Mutating a minibinder against a Planctomycetaceae head-tail adaptor protein

The target was the head-tail adaptor protein from Planctomycetaceae: MARVRAGKLDRRITIEKPIKEADASGQKITSWQQHCRTWAAIMPLTGSEQLKDNRQVSEDVRWIITVRYNTLNSQVAADMRIQHAGRTLSIQSAIDVDDRHEQIEITALERK

The starting minibinder was: SEEEALEREKRDAKGAVDDFLRALAREREPSEEKRRRLRELIRKLRRLREQVEYNPQSFQAQYQALMDEYDRINQ

Predicted structure:
């Protein structure tokens, strides 16, 4: 994957981590806590998939989100989620691009 | 090593400030009031960038506060 130019990190996102708690009533509840806010490049993939295939992939919208490598962003994991422009995106993977500690590429799905 | 980790932390902090500064430079046609407030924010970011060499441990709190300030400028 080619490295995203730094000038393209111009969208604000909030990355959230899950907090799992249970009470004596036996209900397990996931709540969400802000992990960090950061600048990102955001690319949706839905259009190109729809154009290439007769089979509809309409239930999920896939997003590629690129952020700068730093202490907080390097802690991003697949159980976290992204809030952007009123959308909630479920993180599927986070990869240190080329192991260079420069950029992290996040693949996420839009919840329906 | 501890020295390498500290230098990486400083590099990452400066890079985060540079991201913020580049995003602010792309602000299109701000009102006079917003432009003035953005210039103040830019000065704070540049000072924060310089302070990283001397006090890297306070960086994240200050950086997130400046992001909060930007949110208030944008409503």
């Amino acid at each position: 994957m080619a490295r995203v130019r730094a000038g393209k990190l111009d969208r604000r996102i909030t990355i959230e981590k899950p907090i799992k708690e249970a009470d004596a009533s036996g209900q397990k509840i996931t709540s969400w806590q802000q992990h960090c806010r950061t600048w990102a490049a955001i690319m949706p993939l839905t259009g190109s998939e729809q154009l290439k295939d007769n089979r509809q992939v309409s239930e999920d919208v896939r997003w590629i989100i690129t952020v700068r490598y730093n202490t907080l962003n390097s802690q991003v994991a697949a159980d976290m989620r992204i809030q952007h422009a009123g959308r909630t995106l479920s993180i599927q993977s986070a990869i240190d691009v080329d192991d260079r500690h420069e950029q992290i590429e996040i693949t996420a799905l839009e919840r329906k | 090593s501890e020295e390498e980790a500290l230098e990486r932390e400083k590099r990452d902090a400066k890079g985060a400030v540079d991201d913020f500064l580049r995003a602010l430079a792309r602000e299109r046609e701000p009102s006079e009031e917003k432009r003035r407030r953005l210039r103040e924010l830019i000065r704070k970011l540049r000072r924060l960038r310089e302070q990283v060499e001397y006090n890297p441990q306070s960086f994240q709190a200050q950086y997130q506060a400046l992001m909060d300030e930007y949110d208030r400028i944008n409503q």

Nothing here was measured; every structure and every effect on binding is a computed prediction.

The first candidate carried D71E in binder helix 3. The starting design, the initial reference, had no reliable pose on the target, so D71 had no assignable contacts. Judged against that reference, the predicted hold was neither firmer nor looser. Lengthening the acidic side chain left the pose unresolved, and the mutation was dropped.

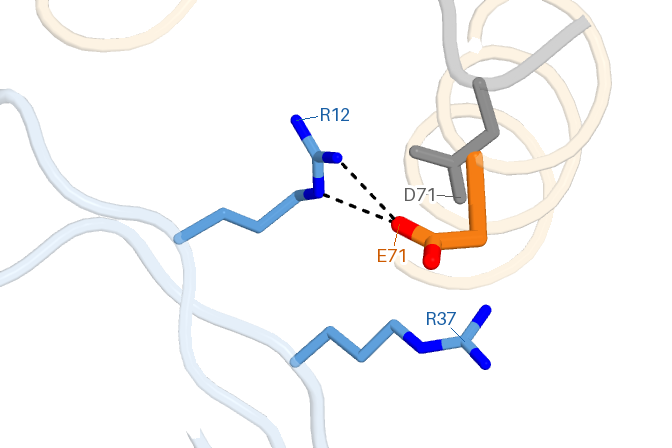
Binder mutation D71E with target R12 and R37, showing the old side chain in gray, the new one in orange and target residues in blue. In every panel, a dashed line is a polar contact in that particular model; only those that persist from model to model count as bonds in the text.

The next candidate combined G15K and D19Q in helix 1, where neither original residue had known partners. As a result, predicted affinity was lost. The pair added a positive charge and removed a negative one, but without a dependable pose the cause stayed unclear.

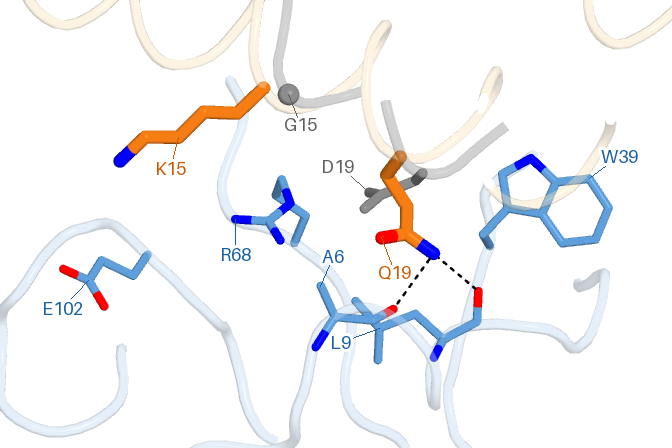
D19Q and G15K with target A6, L9, W39, R68 and E102.

Y63M exchanged a helix 3 aromatic ring, its contacts also unknown, for a flexible chain. The takeaway was that modelled binding deteriorated. No trustworthy pose emerged to explain why.

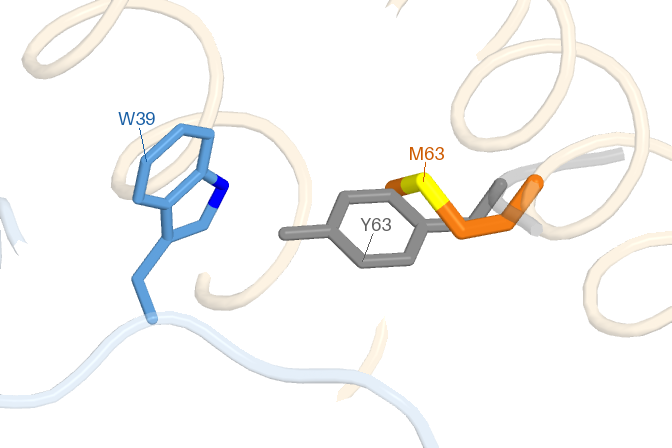
Y63M with target W39.

E9I, F20L and A23L put branched hydrophobic side chains at three helix 1 positions with no established contacts. With these in place, the binder was predicted to bind more loosely. Its placement remained uncertain, and no single mutation could be blamed.

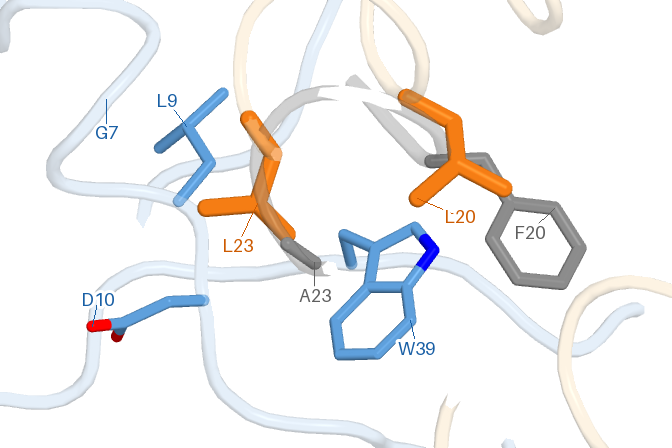
A23L and F20L with target G7, L9, D10 and W39.

F20Y added a hydroxyl to a helix 1 ring whose partners were still undefined. When it was applied, computed binding stayed flat. The pose was no clearer, and the starting design remained the reference.

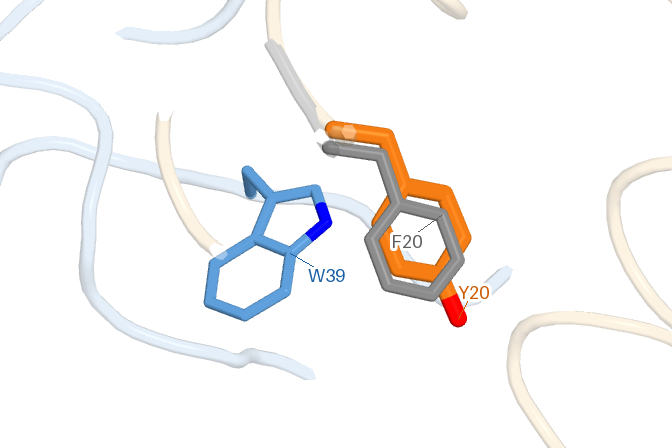
F20Y with target W39.

A16M lengthened a small helix 1 residue, likewise without assignable contacts. Its predicted effect on binding was strongly favorable. The binder now took a well-defined pose, although M16 only grazed target R37 and N70. Such light contact did not explain so large a gain; methionine may have helped seat the binder's helices. This candidate became the reference.

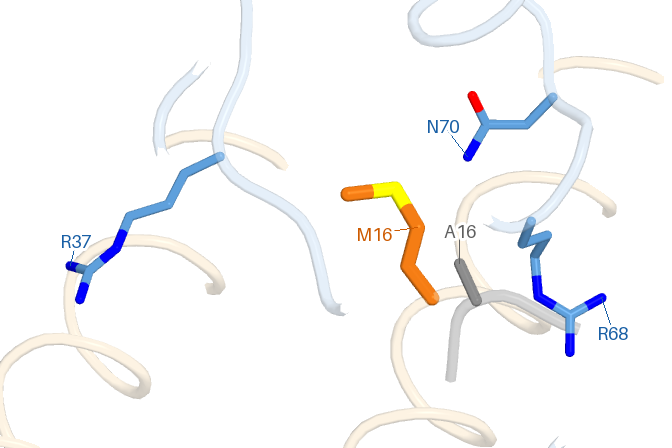
A16M with target R37, R68 and N70.

D19S shortened a helix 1 aspartate that lay against target W39 and R68 and formed a salt bridge with the latter. Compared with the new reference, the modelled hold was far looser. The defined pose disappeared, probably because a small, neutral serine could not replace the charge pairing with the arginine.

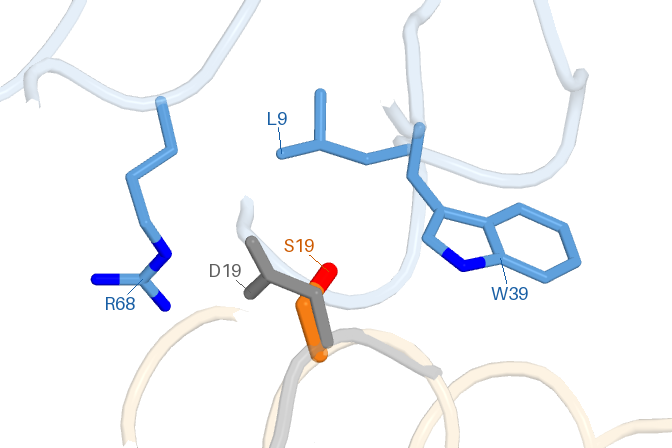
D19S, overlaid on the earlier design's pose, with target L9, W39 and R68.

Y63F and M67Y came together in helix 3. Binder Y63 had hydrogen-bonded to target W39, while M67 had nestled against target R12, R37, T38 and W39, with a backbone hydrogen bond to R12. The pair cost a great deal of predicted affinity. No reliable pose survived, which could reflect the missing hydroxyl at 63, an ill-fitting ring at 67, or both.

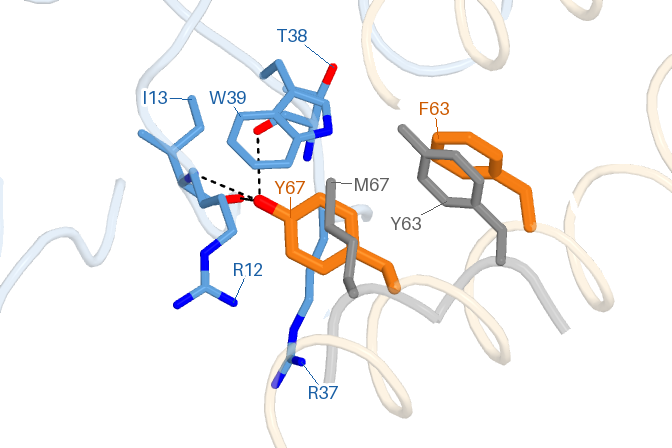
M67Y and Y63F with target R12, I13, R37, T38 and W39.

D12L, D19N and R22E altered three charges in helix 1. Binder D12 had touched target N70 and hydrogen-bonded to T71, binder D19 had paired with target R68, and binder R22 had rested on target A6, near the like-charged R68. The upshot was that computed binding deteriorated sharply. The pose again became uncertain. Losing the acid at 19 was a plausible cause, as with D19S, though the other mutations may have contributed.

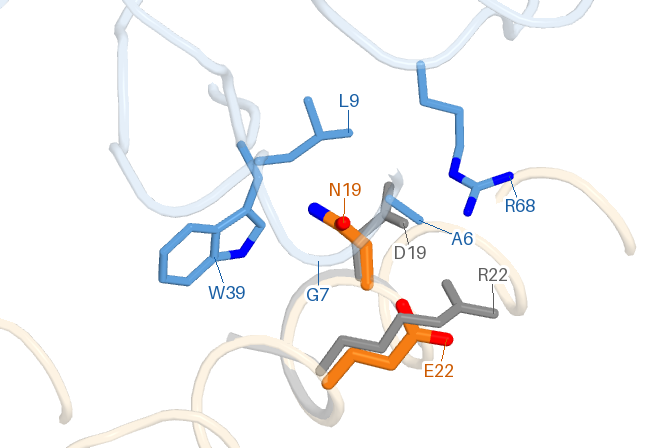
D19N and R22E, overlaid on the earlier design's pose, with target A6, G7, L9, W39 and R68.

A23V in helix 1 was paired with Q64E in helix 3. The alanine had touched target W39, and the glutamine had hydrogen-bonded to target Q34. Once both were introduced, the binder was predicted to bind far more tightly. V23 reached target D10 as well as W39, and E64 made a salt bridge and a backbone hydrogen bond with target R37. Elsewhere, binder G15, M16 and Q60 gained contacts with target R68, N70 and L72, respectively, while binder D12 lost its bonds to target T71. Fuller packing and complementary charge could each have helped. Both mutations entered the reference.

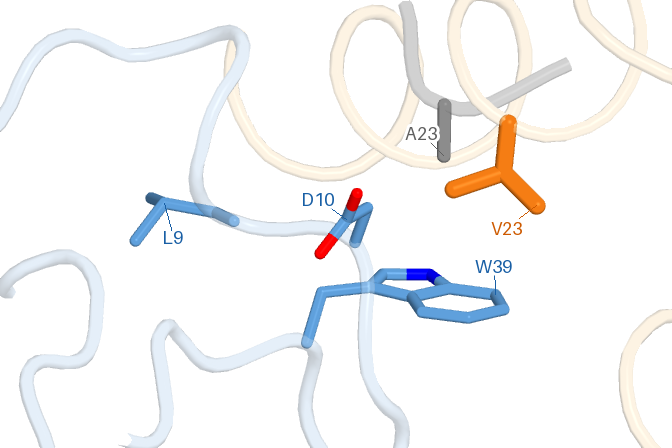
A23V with target L9, D10 and W39.

R39E and M67F changed a helix 2 arginine with no lasting target contact and the methionine lying on target R12, R37 and W39. When they were applied, modelled binding went down steeply. F67 kept target R12 and W39 but lost R37, and the contacts recently gained by binder G15, M16 and Q60 vanished. The ring may have shifted the binder, though an indirect effect of the charge reversal was also possible.

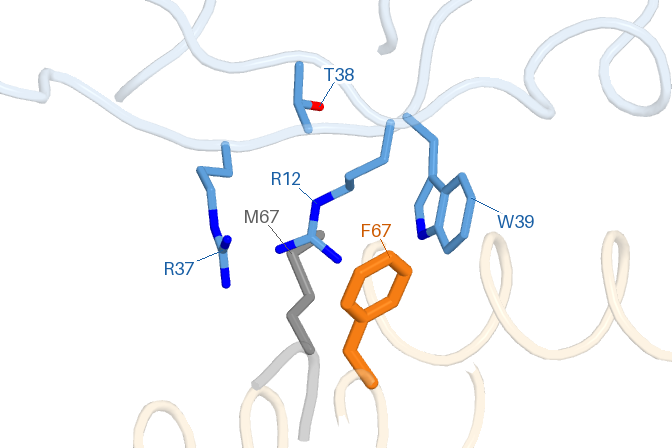
M67F with target R12, R37, T38 and W39.

M67F was then combined with D12N, replacing that same methionine and the aspartate beside target N70. The net predicted effect was essentially null. N12 rested on target Y69 and hydrogen-bonded to the backbones of Y69 and H101. F67 covered target R12, R37, T38 and W39, while binder Y63 lost its hydrogen bond to W39. A gain at 12 might have offset a cost at 67. The reference stayed unchanged.

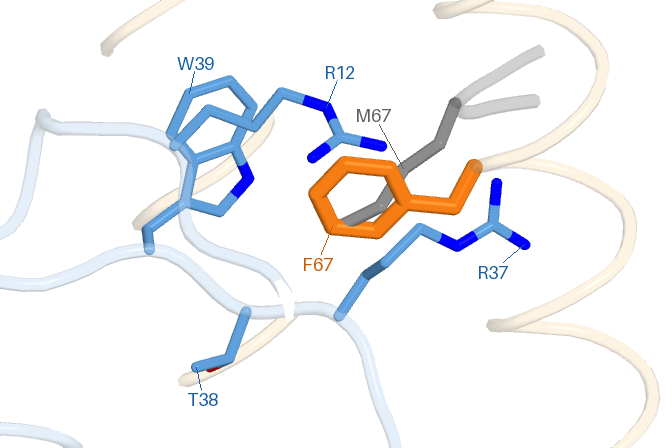
M67F, from the candidate containing D12N, with target R12, R37, T38 and W39.

R8N shortened a helix 1 arginine that leaned on target H101. Relative to the reference, the expected hold was about as firm as before. N8 made no persistent contact and binder E64 lost its salt bridge, while binder M67 and Y70 gained packing on target T38 and W39, respectively. The H101 contact therefore seemed dispensable, but the mutation was not kept.

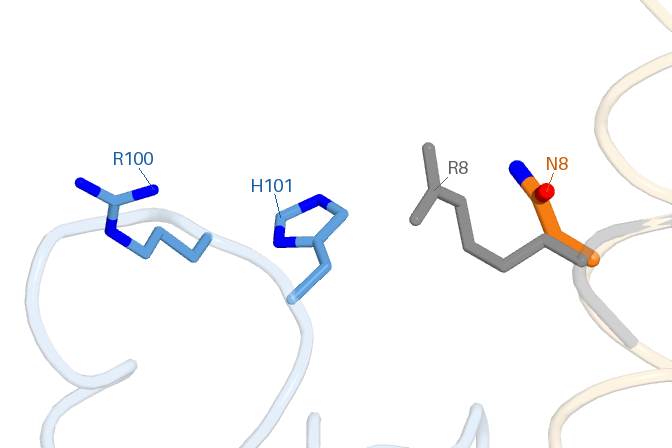
R8N with target R100 and H101.

Another candidate joined A13L and G15L in helix 1 with M67F. Binder A13 had no regular partner, the G15 backbone had hydrogen-bonded to target R68, and M67 had lain on target R12, R37 and W39. As a result of the three mutations, predicted affinity fell. L13 found no partner, L15 lay against target R68, and F67 added target T38, but binder M16 lost target N70. Phenylalanine was again a suspect, despite touching more residues than methionine.

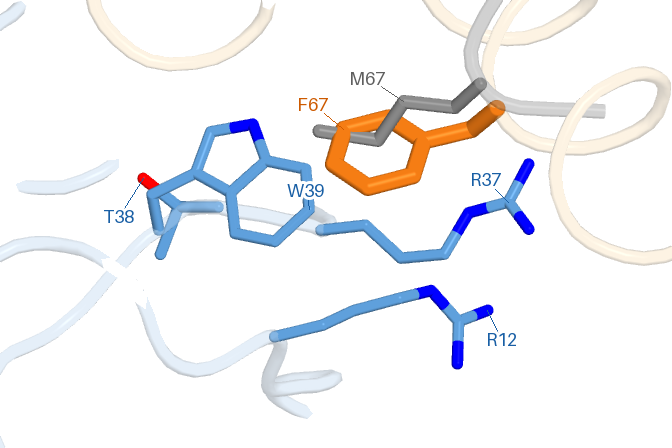
M67F, from the candidate containing A13L and G15L, with target R12, R37, T38 and W39.

D12N, A13L and G15L were next tried together, replacing the aspartate on target N70, the unengaged alanine and the glycine bonded to target R68. Here the takeaway was that modelled binding improved. N12 again bonded to the backbones of target Y69 and H101, L13 met target N70, and L15 met target R68. Binder E9 gained hydrogen bonds to target T71, although binder E64 and D71 lost salt bridges to target R37 and binder Y63 lost its bond to target W39. Together, the overlapping candidates suggested that N12 helped, F67 hurt, or both; the leucines' share was never isolated. All three mutations were carried into the reference.

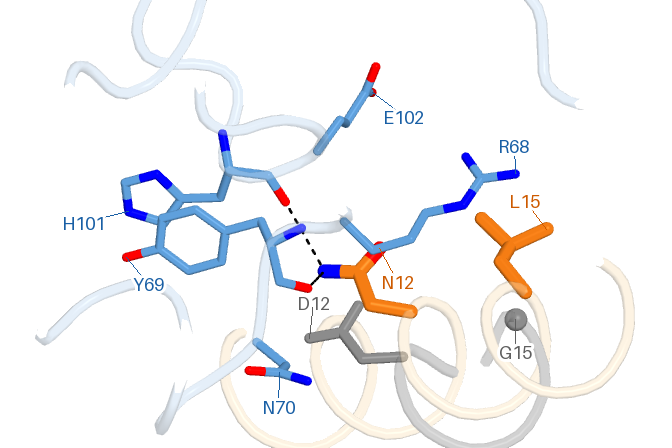
D12N and G15L with target R68, Y69, N70, H101 and E102.

R11P, L15R and D71E replaced a helix 1 arginine without a stable partner, the leucine on target R68 and an aspartate paired with target R12. With these installed, the binder was expected to bind more loosely. P11 made no lasting contact, R15 brought positive charge beside target R68, and E71 touched target R12 but formed its salt bridge with R37. Binder L13, R22 and E64 each lost a contact. Charge repulsion and proline's tendency to disrupt helices were both plausible causes.

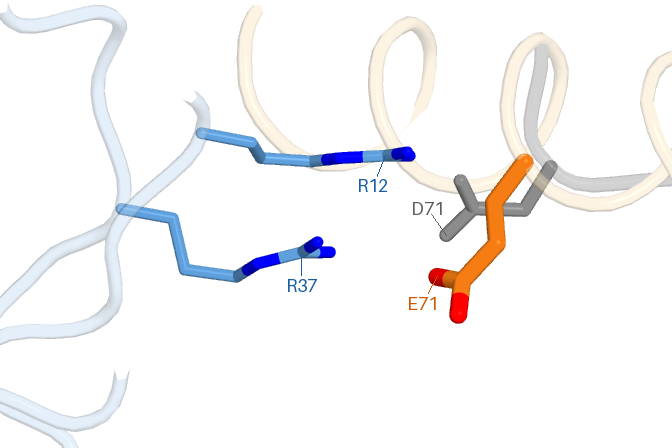
D71E with target R12 and R37.

Q60Y replaced a helix 3 glutamine that touched target L72 and hydrogen-bonded to the backbone of R37. When it was applied, predicted binding stayed roughly flat. Y60 spread over target N70, T71 and L72 and bonded to the T71 backbone. Binder Y63 and E64 regained polar contacts but lost packing on target W39 and C36, respectively. These exchanges apparently balanced, and glutamine was retained.

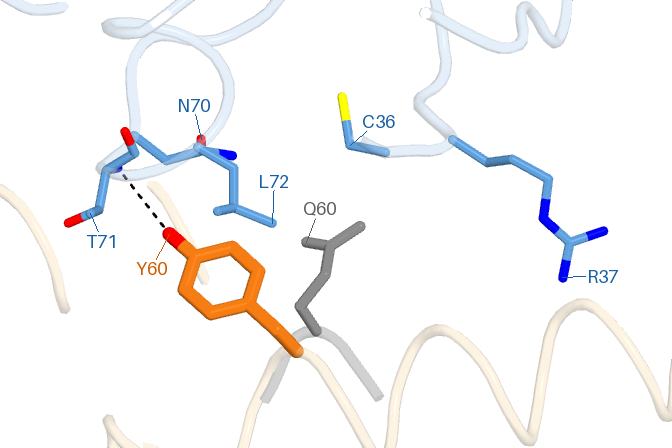
Q60Y with target C36, R37, N70, T71 and L72.

The best design, predicted to bind far better than the start, carried D12N, A13L, G15L, A16M, A23V and Q64E: SEEEALEREKRNLKLMVDDFLRVLAREREPSEEKRRRLRELIRKLRRLREQVEYNPQSFQAQYEALMDEYDRINQ

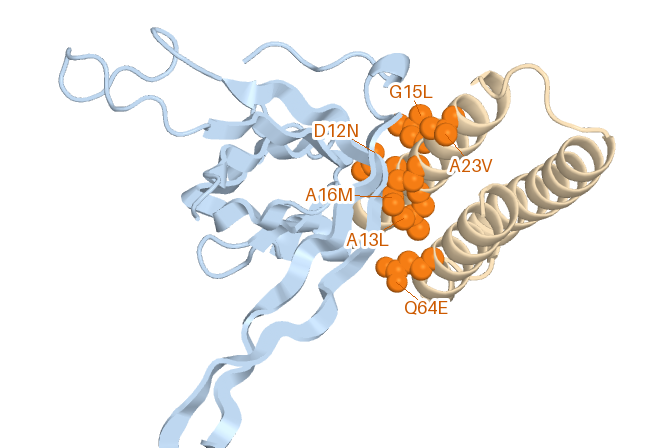
The final complex, with the target pale blue, the binder pale orange and side chains that differ from the start as orange spheres.

Against this target, the predictions favored a binder whose helices 1 and 3 surrounded target W39 with D19, F20, V23, Y63 and M67. The clearest single-mutation evidence supported methionine at binder position 16 and aspartate at 19, facing target R68. Valine at 23 with glutamate at 64 was favored as a pair, and asparagine at 12 with leucines at 13 and 15 as a set, supplying hydrogen bonds and packing around target R68 to N70. Complementary charges completed the modelled interface, with binder R26, D68 and D71 meeting target D10, R37 and R12, respectively.

The predictions argued against removing the acid at binder position 19 or replacing the tyrosine at 63 with methionine. Less certainly, because they were tested only in combinations, aromatic rings at 67, positive charge at 15 and proline within helix 1 also looked best avoided.